# Mutating an antibody Fv against a YafQ family toxin

The target is a type II toxin-antitoxin system YafQ family toxin from a Synergistaceae bacterium.

Target sequence: MRSVRQTRQTAAFKRDFKREIKRASRHILKERLWGVVAALTMGSPLDPSYRDHPLGGNWRGHRECHIAPDLLLLYYLSEDALTLVRLGSHAELFGL

Starting VH and VL, each numbered sequentially: VH: QVQLVQSGAEVKKPGASVKLSCKASGYTSTNYKVHWVRQAPGQSLEWLGWIHFESGITQYSQKFQDRVTITRDTSARTSYMELSSLRSGDTAVYFCARTTDNPEEGFIAYWGKGTLVTVSS VL: DIQMTQSPDSLAVSLGERATINCKSSQSLFLSSNGKNYLAWYQQKPGQPPKVLIYWASTRYSGVPDRFSASGSGTDFTLTISSLQAADVAVYYCHQYLSIRDTFGQGTKVEIK

Predicted complex (target, then binder):
């Protein structure tokens, strides 16, 4: 059985992405961010270096992975969709 | 303090749908969940689902997943819950409830006063 | 889904005496990464919405009187009212918020004996 997830983006993610692409880490976005998106839509495992893990509390049901040391992707994964929720530093996403 | 203002009581016939609203007042971030919980007369609390306000992601009780839809309007700070194919057993008070906006806490801290929905022929 | 079972279903306690309510979950509510139990307690008086008393199994919410305390970890949790007052007549619910779908206990009605 072949299953390829649809990719979705929140309004917040779109704003986050516009901010991050103006910074000096554009090659990180092209390689690591879209690499994660490709793997998750295909159902492939992520490299351990992404430190992918589930979130709790208010983010329960969401996951985070590390695009770079200070760049996080928050996402939600269902059977048929990958939703990109936020992209940014720990301080920007969690407030401390 | 956060206050949740719910829409007014509804009287419906079997087979109809109802859409309830829940507006948050006061300044808050969008990193919180809104829960919908109902209580039939004399009965226990029954969880219907939640919506994560920022992401729009929902999760529903297995019992209600075919009949309930939870949405939100971020600019209006309002969540909506729609229940379709109403039957007399759906007569209850419907609460909206909200977590704190602290991402680590996750417990329900704020409750609306509830909206009575009566389903009768 | 995680099932939540409270005991007893109802409880009659004399004014000034201790009331004890138990809650059991079908799965552990302990998250080892942060050391927290994702269990909350709510009080509901007749005609009112619920109010939070306790979160993280044992942390008292702001403004909740000291006579309310709670303990437990994993699957077994307890709410205690050390000296019951008339204002404490209510139904008490436990609630797990660890899994993706929330569940409430069936409630425990506390009355004056």
């Amino acid at each position: 059985m072949r299953s390829v997830r649809q990719t979705r983006q929140t309004a917040a993610f779109k704003r986050d992405f516009k901010r991050e692409i103006k910074r000096a880490s554009r090659h990180i976005l092209k390689e690591r961010l879209w690499g994660v998106v490709a793997a998750l839509t295909m159902g492939s495992p992520l490299d351990p270096s992404y430190r992918d893990h589930p979130l709790g509390g208010n983010w329960r049901g969401h996951r985070e992975c590390h695009i770079a040391p200070d760049l996080l992707l928050l996402y939600y994964l269902s059977e048929d969709a990958l939703t990109l929720v936020r992209l940014g530093s720990h301080a920007e996403l969690f407030g401390l | 303090q956060v206050q949740l203002v719910q829409s007014g009581a509804e009287v419906k016939k079997p087979g109809a749908s109802v859409k309830l609203s829940c507006k948050a007042s006061g300044y808050t971030s969008t990193n919180y969940k809104v829960h919908w919980v109902r209580q039939a007369p004399g009965q226990s609390l029954e969880w219907l689902g939640w919506i994560h306000f920022e992401s729009g992601i929902t999760q529903y009780s297995q019992k209600f997943q075919d009949r309930v839809t939870i949405t939100r309007d971020t600019s209006a700070r309002t969540s909506y819950m729609e229940l379709s194919s109403l039957r007399s057993g759906d007569t209850a008070v419907y609460f909206c409830a909200r977590t704190t906006d602290n991402p680590e806490e996750g417990f329900i801290a704020y409750w609306g006063k509830g909206t009575l929905v009566t389903v009768s022929s | 889904d995680i099932q939540m079972t409270q005991s007893p279903d109802s409880l009659a306690v004399s004014l000034g005496e201790r009331a004890t309510i138990n809650c059991k979950s079908s799965q552990s509510l302990f998250l080892s990464s942060n050391g927290k139990n994702y269990l909350a307690w709510y009080q509901q008086k007749p005609g009112q919405p619920p109010k939070v008393l306790i979160y993280w199994a044992s942390t008292r919410y702001s403004g909740v009187p000291d006579r309310f305390s709670a303990s437990g970890s994993g699957t077994d949790f307890t709410l205690t009212i050390s000296s019951l007052q008339a204002a404490d007549v209510a139904v008490y619910y436990c609630h797990q918020y660890l899994s993706i779908r929330d569940t409430f206990g069936q409630g425990t009605k506390v009355e004056i004996k």

All structures and outcomes here are computed, not measured, with each mutation's effect inferred from a model of the complex.

## VH G106->S

What happens when a glycine in CDR-H3 becomes serine?

Result: Predicted affinity is essentially unchanged. Either residue only grazes target G57 and N58. Elsewhere, contacts with target R60 reshuffle without a net benefit, and the starting design remains the reference.

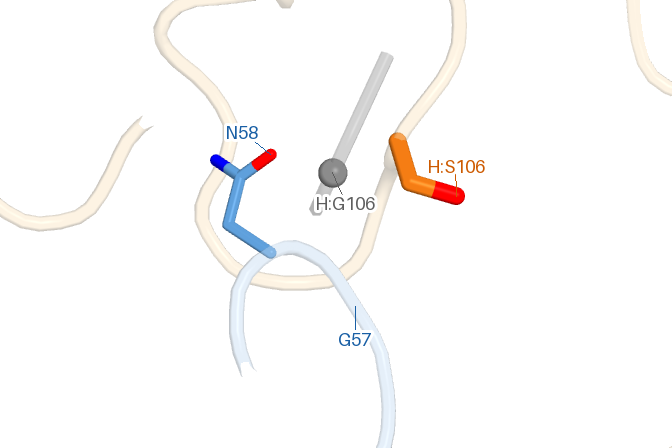
VH G106->S near target G57 and N58, with the old side chain in gray, the new one in orange and target residues in blue. The close-ups each come from a single predicted structure, whose polar contacts are dashed; the text goes by what most predictions agree on, which may be fewer bonds.

## VL Y38->Q

How does glutamine compare with tyrosine at this CDR-L1 position?

Result: The candidate is predicted to bind better and becomes the reference. The tyrosine only brushes target G57, and glutamine makes no consistent contact. Removing a bulky ring may help the neighboring loops settle, but the contacts do not explain the gain.

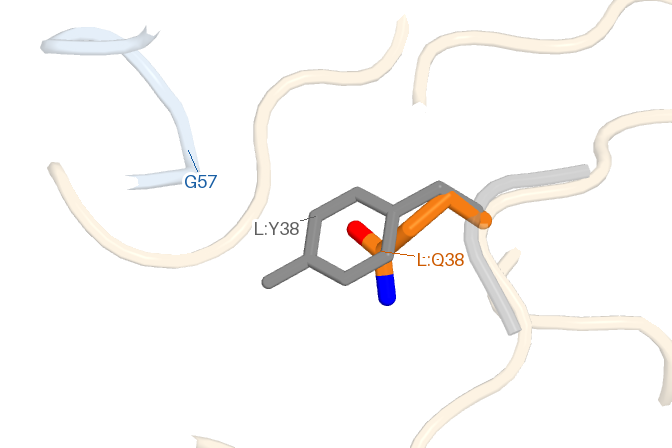
VL Y38->Q near target G57.

## VH K33->M

What follows from trading a CDR-H1 lysine for methionine?

Result: Predicted affinity increases greatly, and the mutation is carried forward. The lysine hydrogen-bonds to the backbone of target R60, but also brings a positive charge close to that arginine. Methionine lies against target N58 and R60, probably keeping the benefit of a long side chain without the repulsion.

Nearby, VH T99 now rests against target N58, VH P103 meets target F94, and the VH G106 backbone hydrogen-bonds to target N58. The gain comes despite the loss of a salt bridge between VH E54 and target R86.

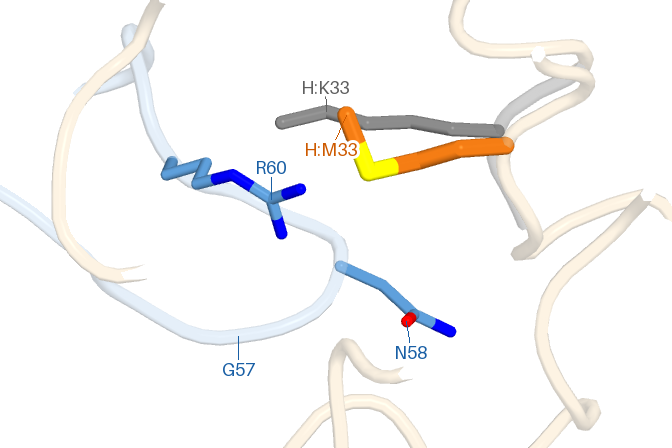
VH K33->M with target G57, N58 and R60.

## VH I57->D

Does aspartate suit the place of this CDR-H2 isoleucine?

Result: The mutation is predicted to weaken binding severely and is dropped. Isoleucine sits against the rings of target H62 and Y76, whereas aspartate leaves both and only skims target G61. A short, charged side chain seems a poor substitute for a greasy one on this aromatic patch.

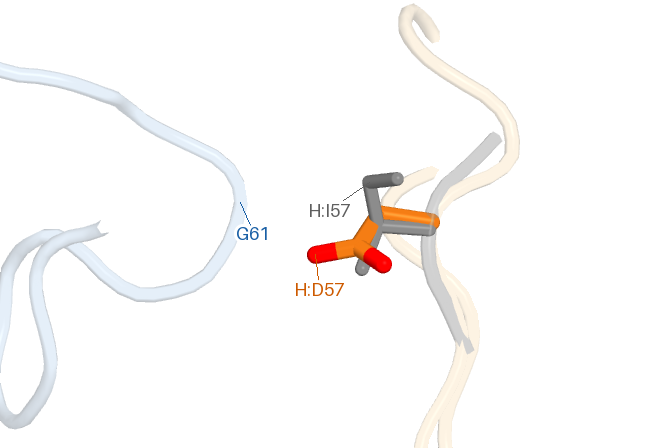
VH I57->D near target G61, with the old binder laid onto the new pose.

## VH H52->Y

What does tyrosine do in place of the CDR-H2 histidine?

Result: This candidate is predicted to bind far worse, so the reference stands. Histidine hydrogen-bonds to the backbone of target N58 and touches target W59 and H62. Tyrosine keeps only the W59 contact, and VH S55 also loses its hold on target H62. The longer side chain probably crowds the site.

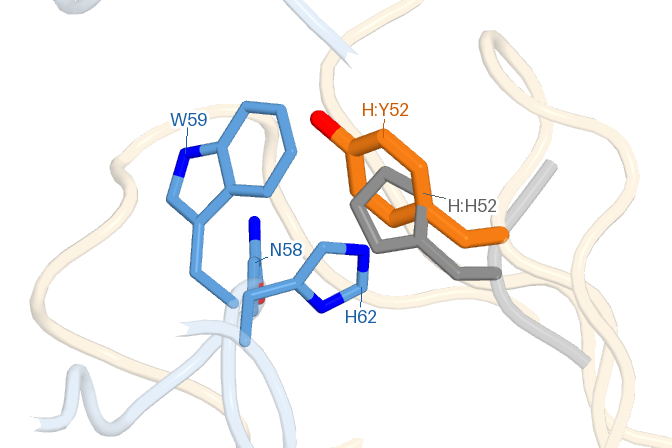
VH H52->Y with target N58, W59 and H62.

## VH N31->M

How does methionine fare in place of a CDR-H1 asparagine?

Result: Predicted affinity holds steady, and asparagine stays. Methionine gives up a hydrogen bond to target W59 but still lies against it, and also reaches target F94. The backbone bond to target N58 survives. The polar contact lost and the nonpolar contact gained appear to balance.

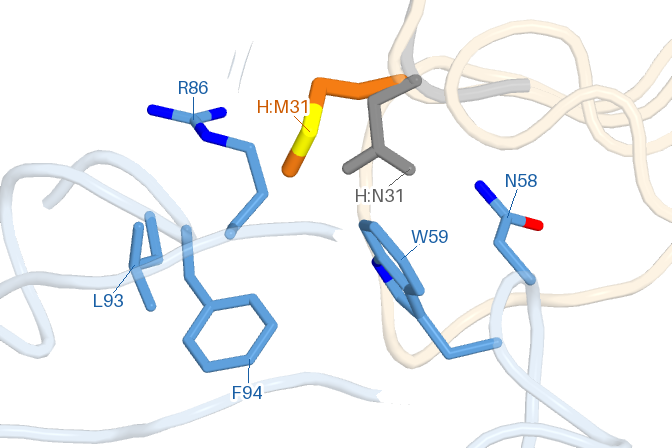
VH N31->M with target N58, W59, R86, L93 and F94.

## VH G106->H

What if the CDR-H3 glycine becomes histidine?

Result: Predicted affinity decreases sharply, and the candidate is set aside. In the current reference, the glycine backbone hydrogen-bonds to target N58 and R60. Histidine replaces those bonds with contacts against target G57 and N58, while VH T99 and N102 each lose an interaction with target N58. The ring likely obstructs the close approach of the two loops.

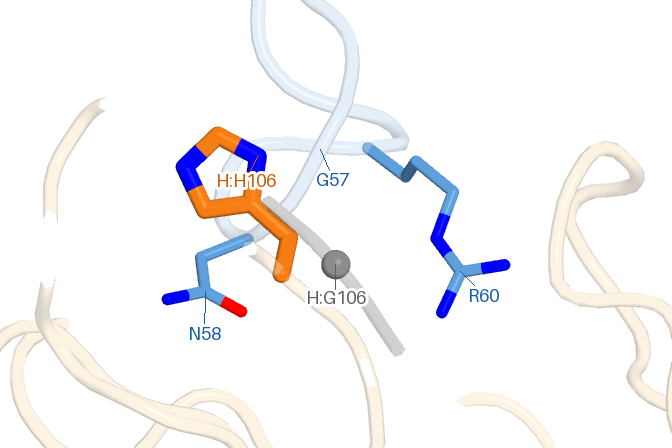
VH G106->H with target G57, N58 and R60.

## VH G106->S

How does serine behave here now that VL Q38 and VH M33 are present?

Result: This time it is predicted to diminish binding, so glycine stays. Like histidine, serine presses against target G57 and N58 and forfeits the backbone bonds to target N58 and R60. In the starting design, glycine had no such bonds to lose, which may be why the same mutation was harmless there.

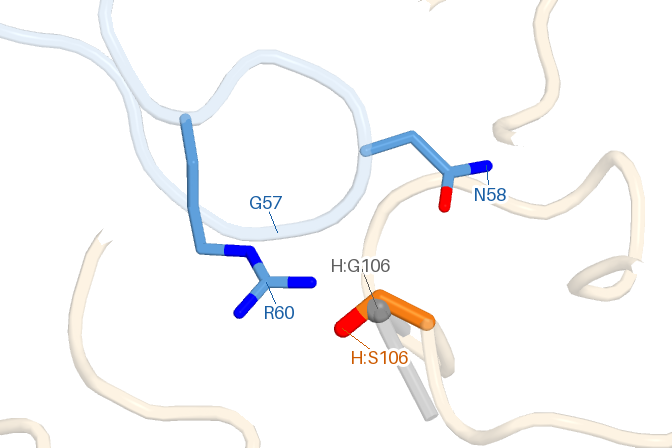
VH G106->S with target G57, N58 and R60.

## VH S55->H

What comes of replacing a CDR-H2 serine with histidine?

Result: The candidate is predicted to bind worse and is not kept. Serine hydrogen-bonds to target H62 and nestles against it and target V85. Histidine keeps V85 and reaches target W59, but both it and VH H52 lose touch with target H62. A small hydroxyl seems to fit this spot better than a ring.

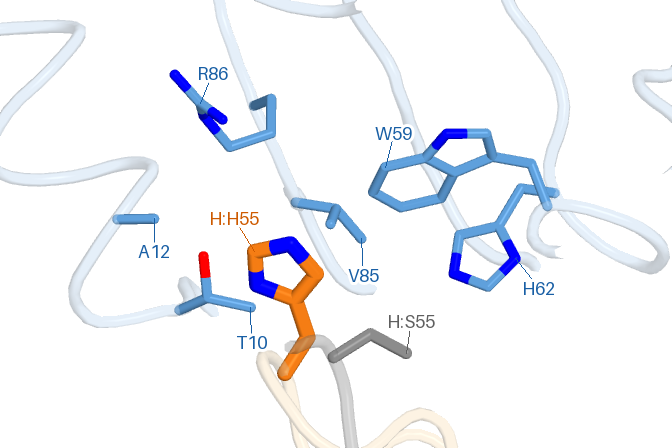
VH S55->H with target T10, A12, W59, H62, V85 and R86.

## VH P103->E

How does CDR-H3 respond to glutamate in place of proline?

Result: Predicted affinity decreases, and proline is retained. Glutamate preserves the backbone bond to target N58 and the contact with target F94, and even adds target W59. However, VH T99 and N102 lose interactions with target N58. Proline's rigidity may hold the loop in shape, and a charge may sit poorly among aromatic rings.

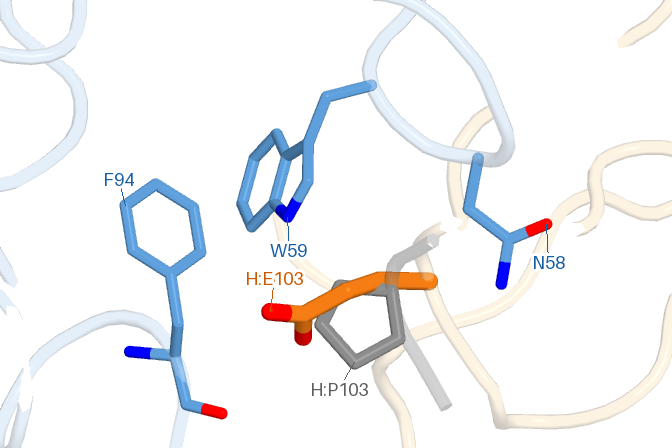
VH P103->E with target N58, W59 and F94.

## VH G106->M

What about flexible, nonpolar methionine at this CDR-H3 position?

Result: It is predicted to weaken binding greatly and is discarded. The model finds no reliable placement for this candidate, so its contacts cannot be read. Crowding where glycine bonds to target N58 and R60 is a plausible cause.

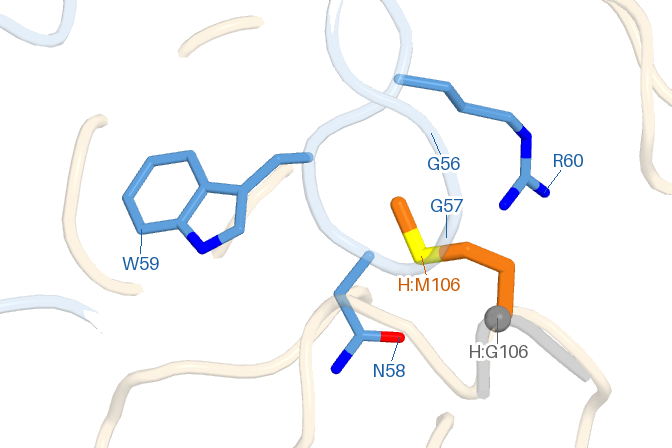
VH G106->M with target G56 through R60, the variant laid onto the earlier design's pose.

## VH H52->N

What does asparagine do in place of the CDR-H2 histidine?

Result: The mutation is predicted to strengthen binding, and this candidate becomes the reference. Asparagine makes the same hydrogen bond to the target N58 backbone and the same contacts with target W59 and H62, so the contacts alone do not account for the gain. Taken with the tyrosine result, it suggests that a compact polar side chain fits most comfortably.

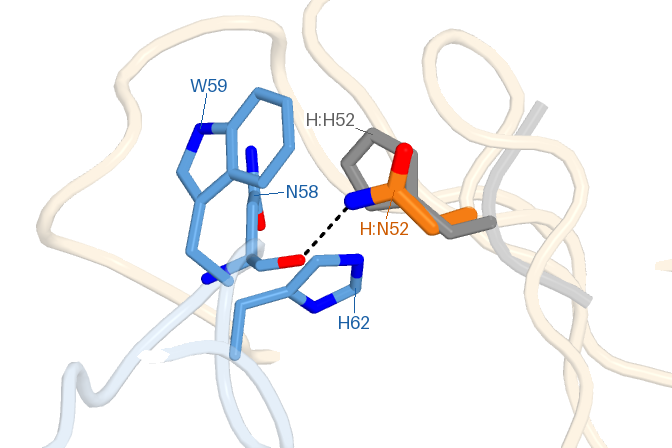
VH H52->N with target N58, W59 and H62.

## VH G106->E

How does glutamate fare at this CDR-H3 position, near target R60?

Result: Binding is predicted to be much worse, leaving the reference unchanged. Glutamate touches target G57 and hydrogen-bonds to its backbone. That apparently cannot repay the loss of glycine's backbone bonds, or of the contact between VH M33 and target R60.

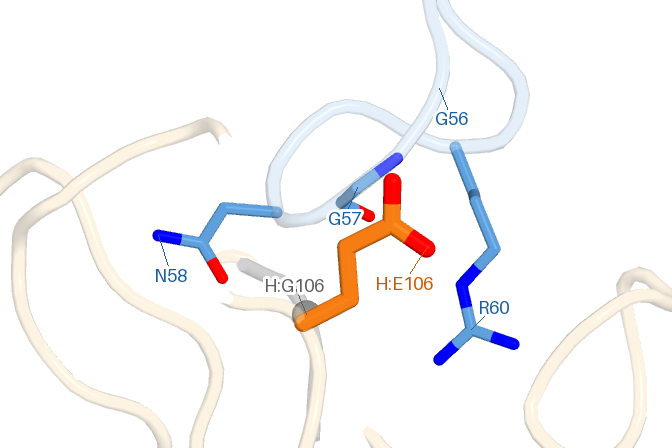
VH G106->E with target G56, G57, N58 and R60.

## VH G106->D

And what of the shorter acid, aspartate?

Result: Predicted affinity decreases steeply, and glycine remains. Aspartate meets target G57 and forms a salt bridge with target R60. Yet glycine's backbone bonds disappear, and VH M33 again loses R60. Even a complementary charge seems worth less here than a close fit.

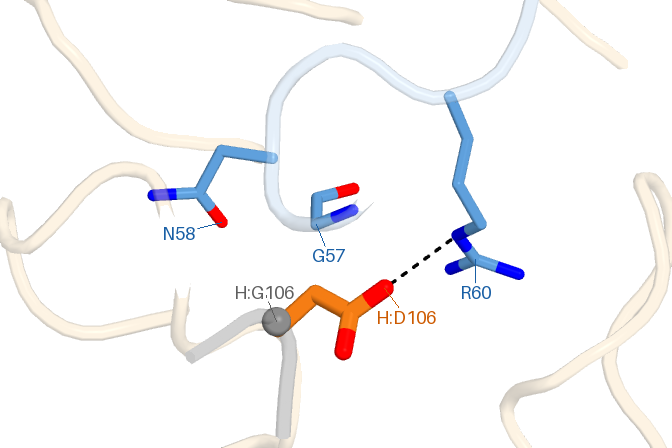
VH G106->D with target G57, N58 and R60.

## VL S99->I

What happens when a CDR-L3 serine becomes isoleucine?

Result: The candidate is predicted to bind about as well as the reference and is not adopted. Both residues hydrogen-bond to target R60 through their backbone, so the side chain probably matters little. VL Y97 loses its own backbone bond to that arginine at no evident cost.

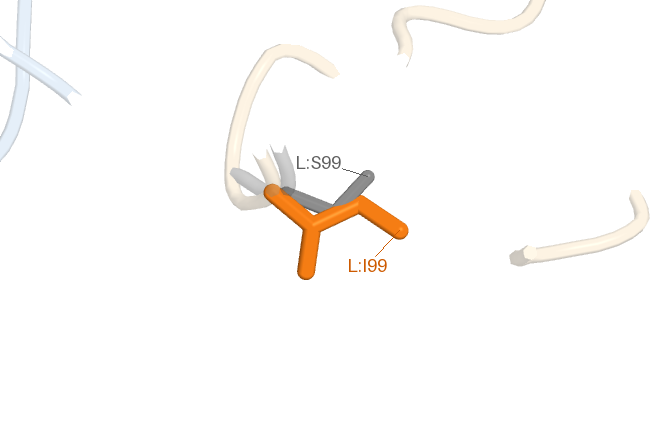
VL S99->I, with no target residue close enough to be drawn.

## VH D101->M

What is the effect of swapping a CDR-H3 aspartate for methionine?

Result: Predicted affinity stays about the same, and aspartate is kept. It makes only glancing contact with target N58, and methionine merely adds a light touch on target L96. The position appears peripheral.

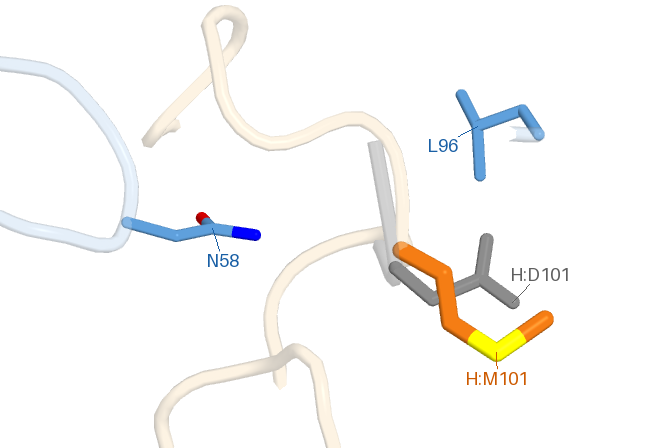
VH D101->M near target N58 and L96.

## What this target wants from a binder

The best design carries VL Y38->Q + VH K33->M + VH H52->N. It has a confidently modelled interface and is predicted to bind far better than the start.

Final sequence: VH: QVQLVQSGAEVKKPGASVKLSCKASGYTSTNYMVHWVRQAPGQSLEWLGWINFESGITQYSQKFQDRVTITRDTSARTSYMELSSLRSGDTAVYFCARTTDNPEEGFIAYWGKGTLVTVSS VL: DIQMTQSPDSLAVSLGERATINCKSSQSLFLSSNGKNQLAWYQQKPGQPPKVLIYWASTRYSGVPDRFSASGSGTDFTLTISSLQAADVAVYYCHQYLSIRDTFGQGTKVEIK

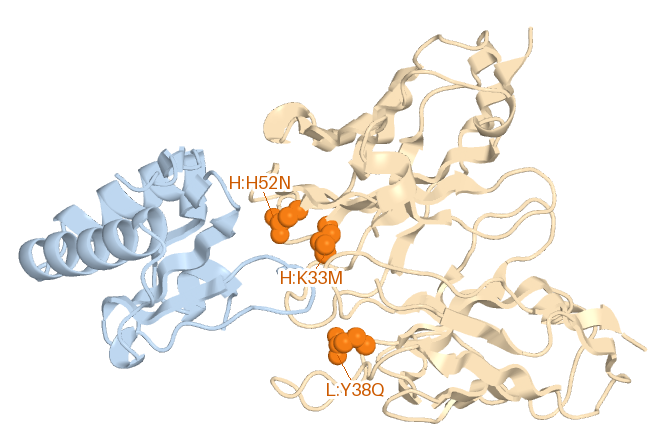
The final complex, with the target in pale blue, the binder in pale orange and the side chains that differ from the start as orange spheres.

The predictions favor a close grip on the target loop from N58 to H62. Target N58 is ringed by hydrogen bonds from VH N31, N52, T99, T100, N102, P103 and G106, most of them through the binder's backbone. Target R60 is held by VH M33, W50 and G106, the backbones of VL Y97 and S99, and a salt bridge with VL D102.

The preferred side chains are uncharged methionine at VH 33, compact polar residues at VH 52 and 55, and hydrophobic isoleucine at VH 57 against target H62 and Y76. Proline is favored at VH 103, as is glutamine over tyrosine at VL 38. VH 31, VH 101 and VL 99 each tolerate the nonpolar replacement tried.

The predictions argue against lysine beside target R60, larger rings at VH 52 or 55, and acids at VH 57 or 103. Once the VH 106 backbone engages the target, they disfavor every side chain tried there, even one that makes a salt bridge.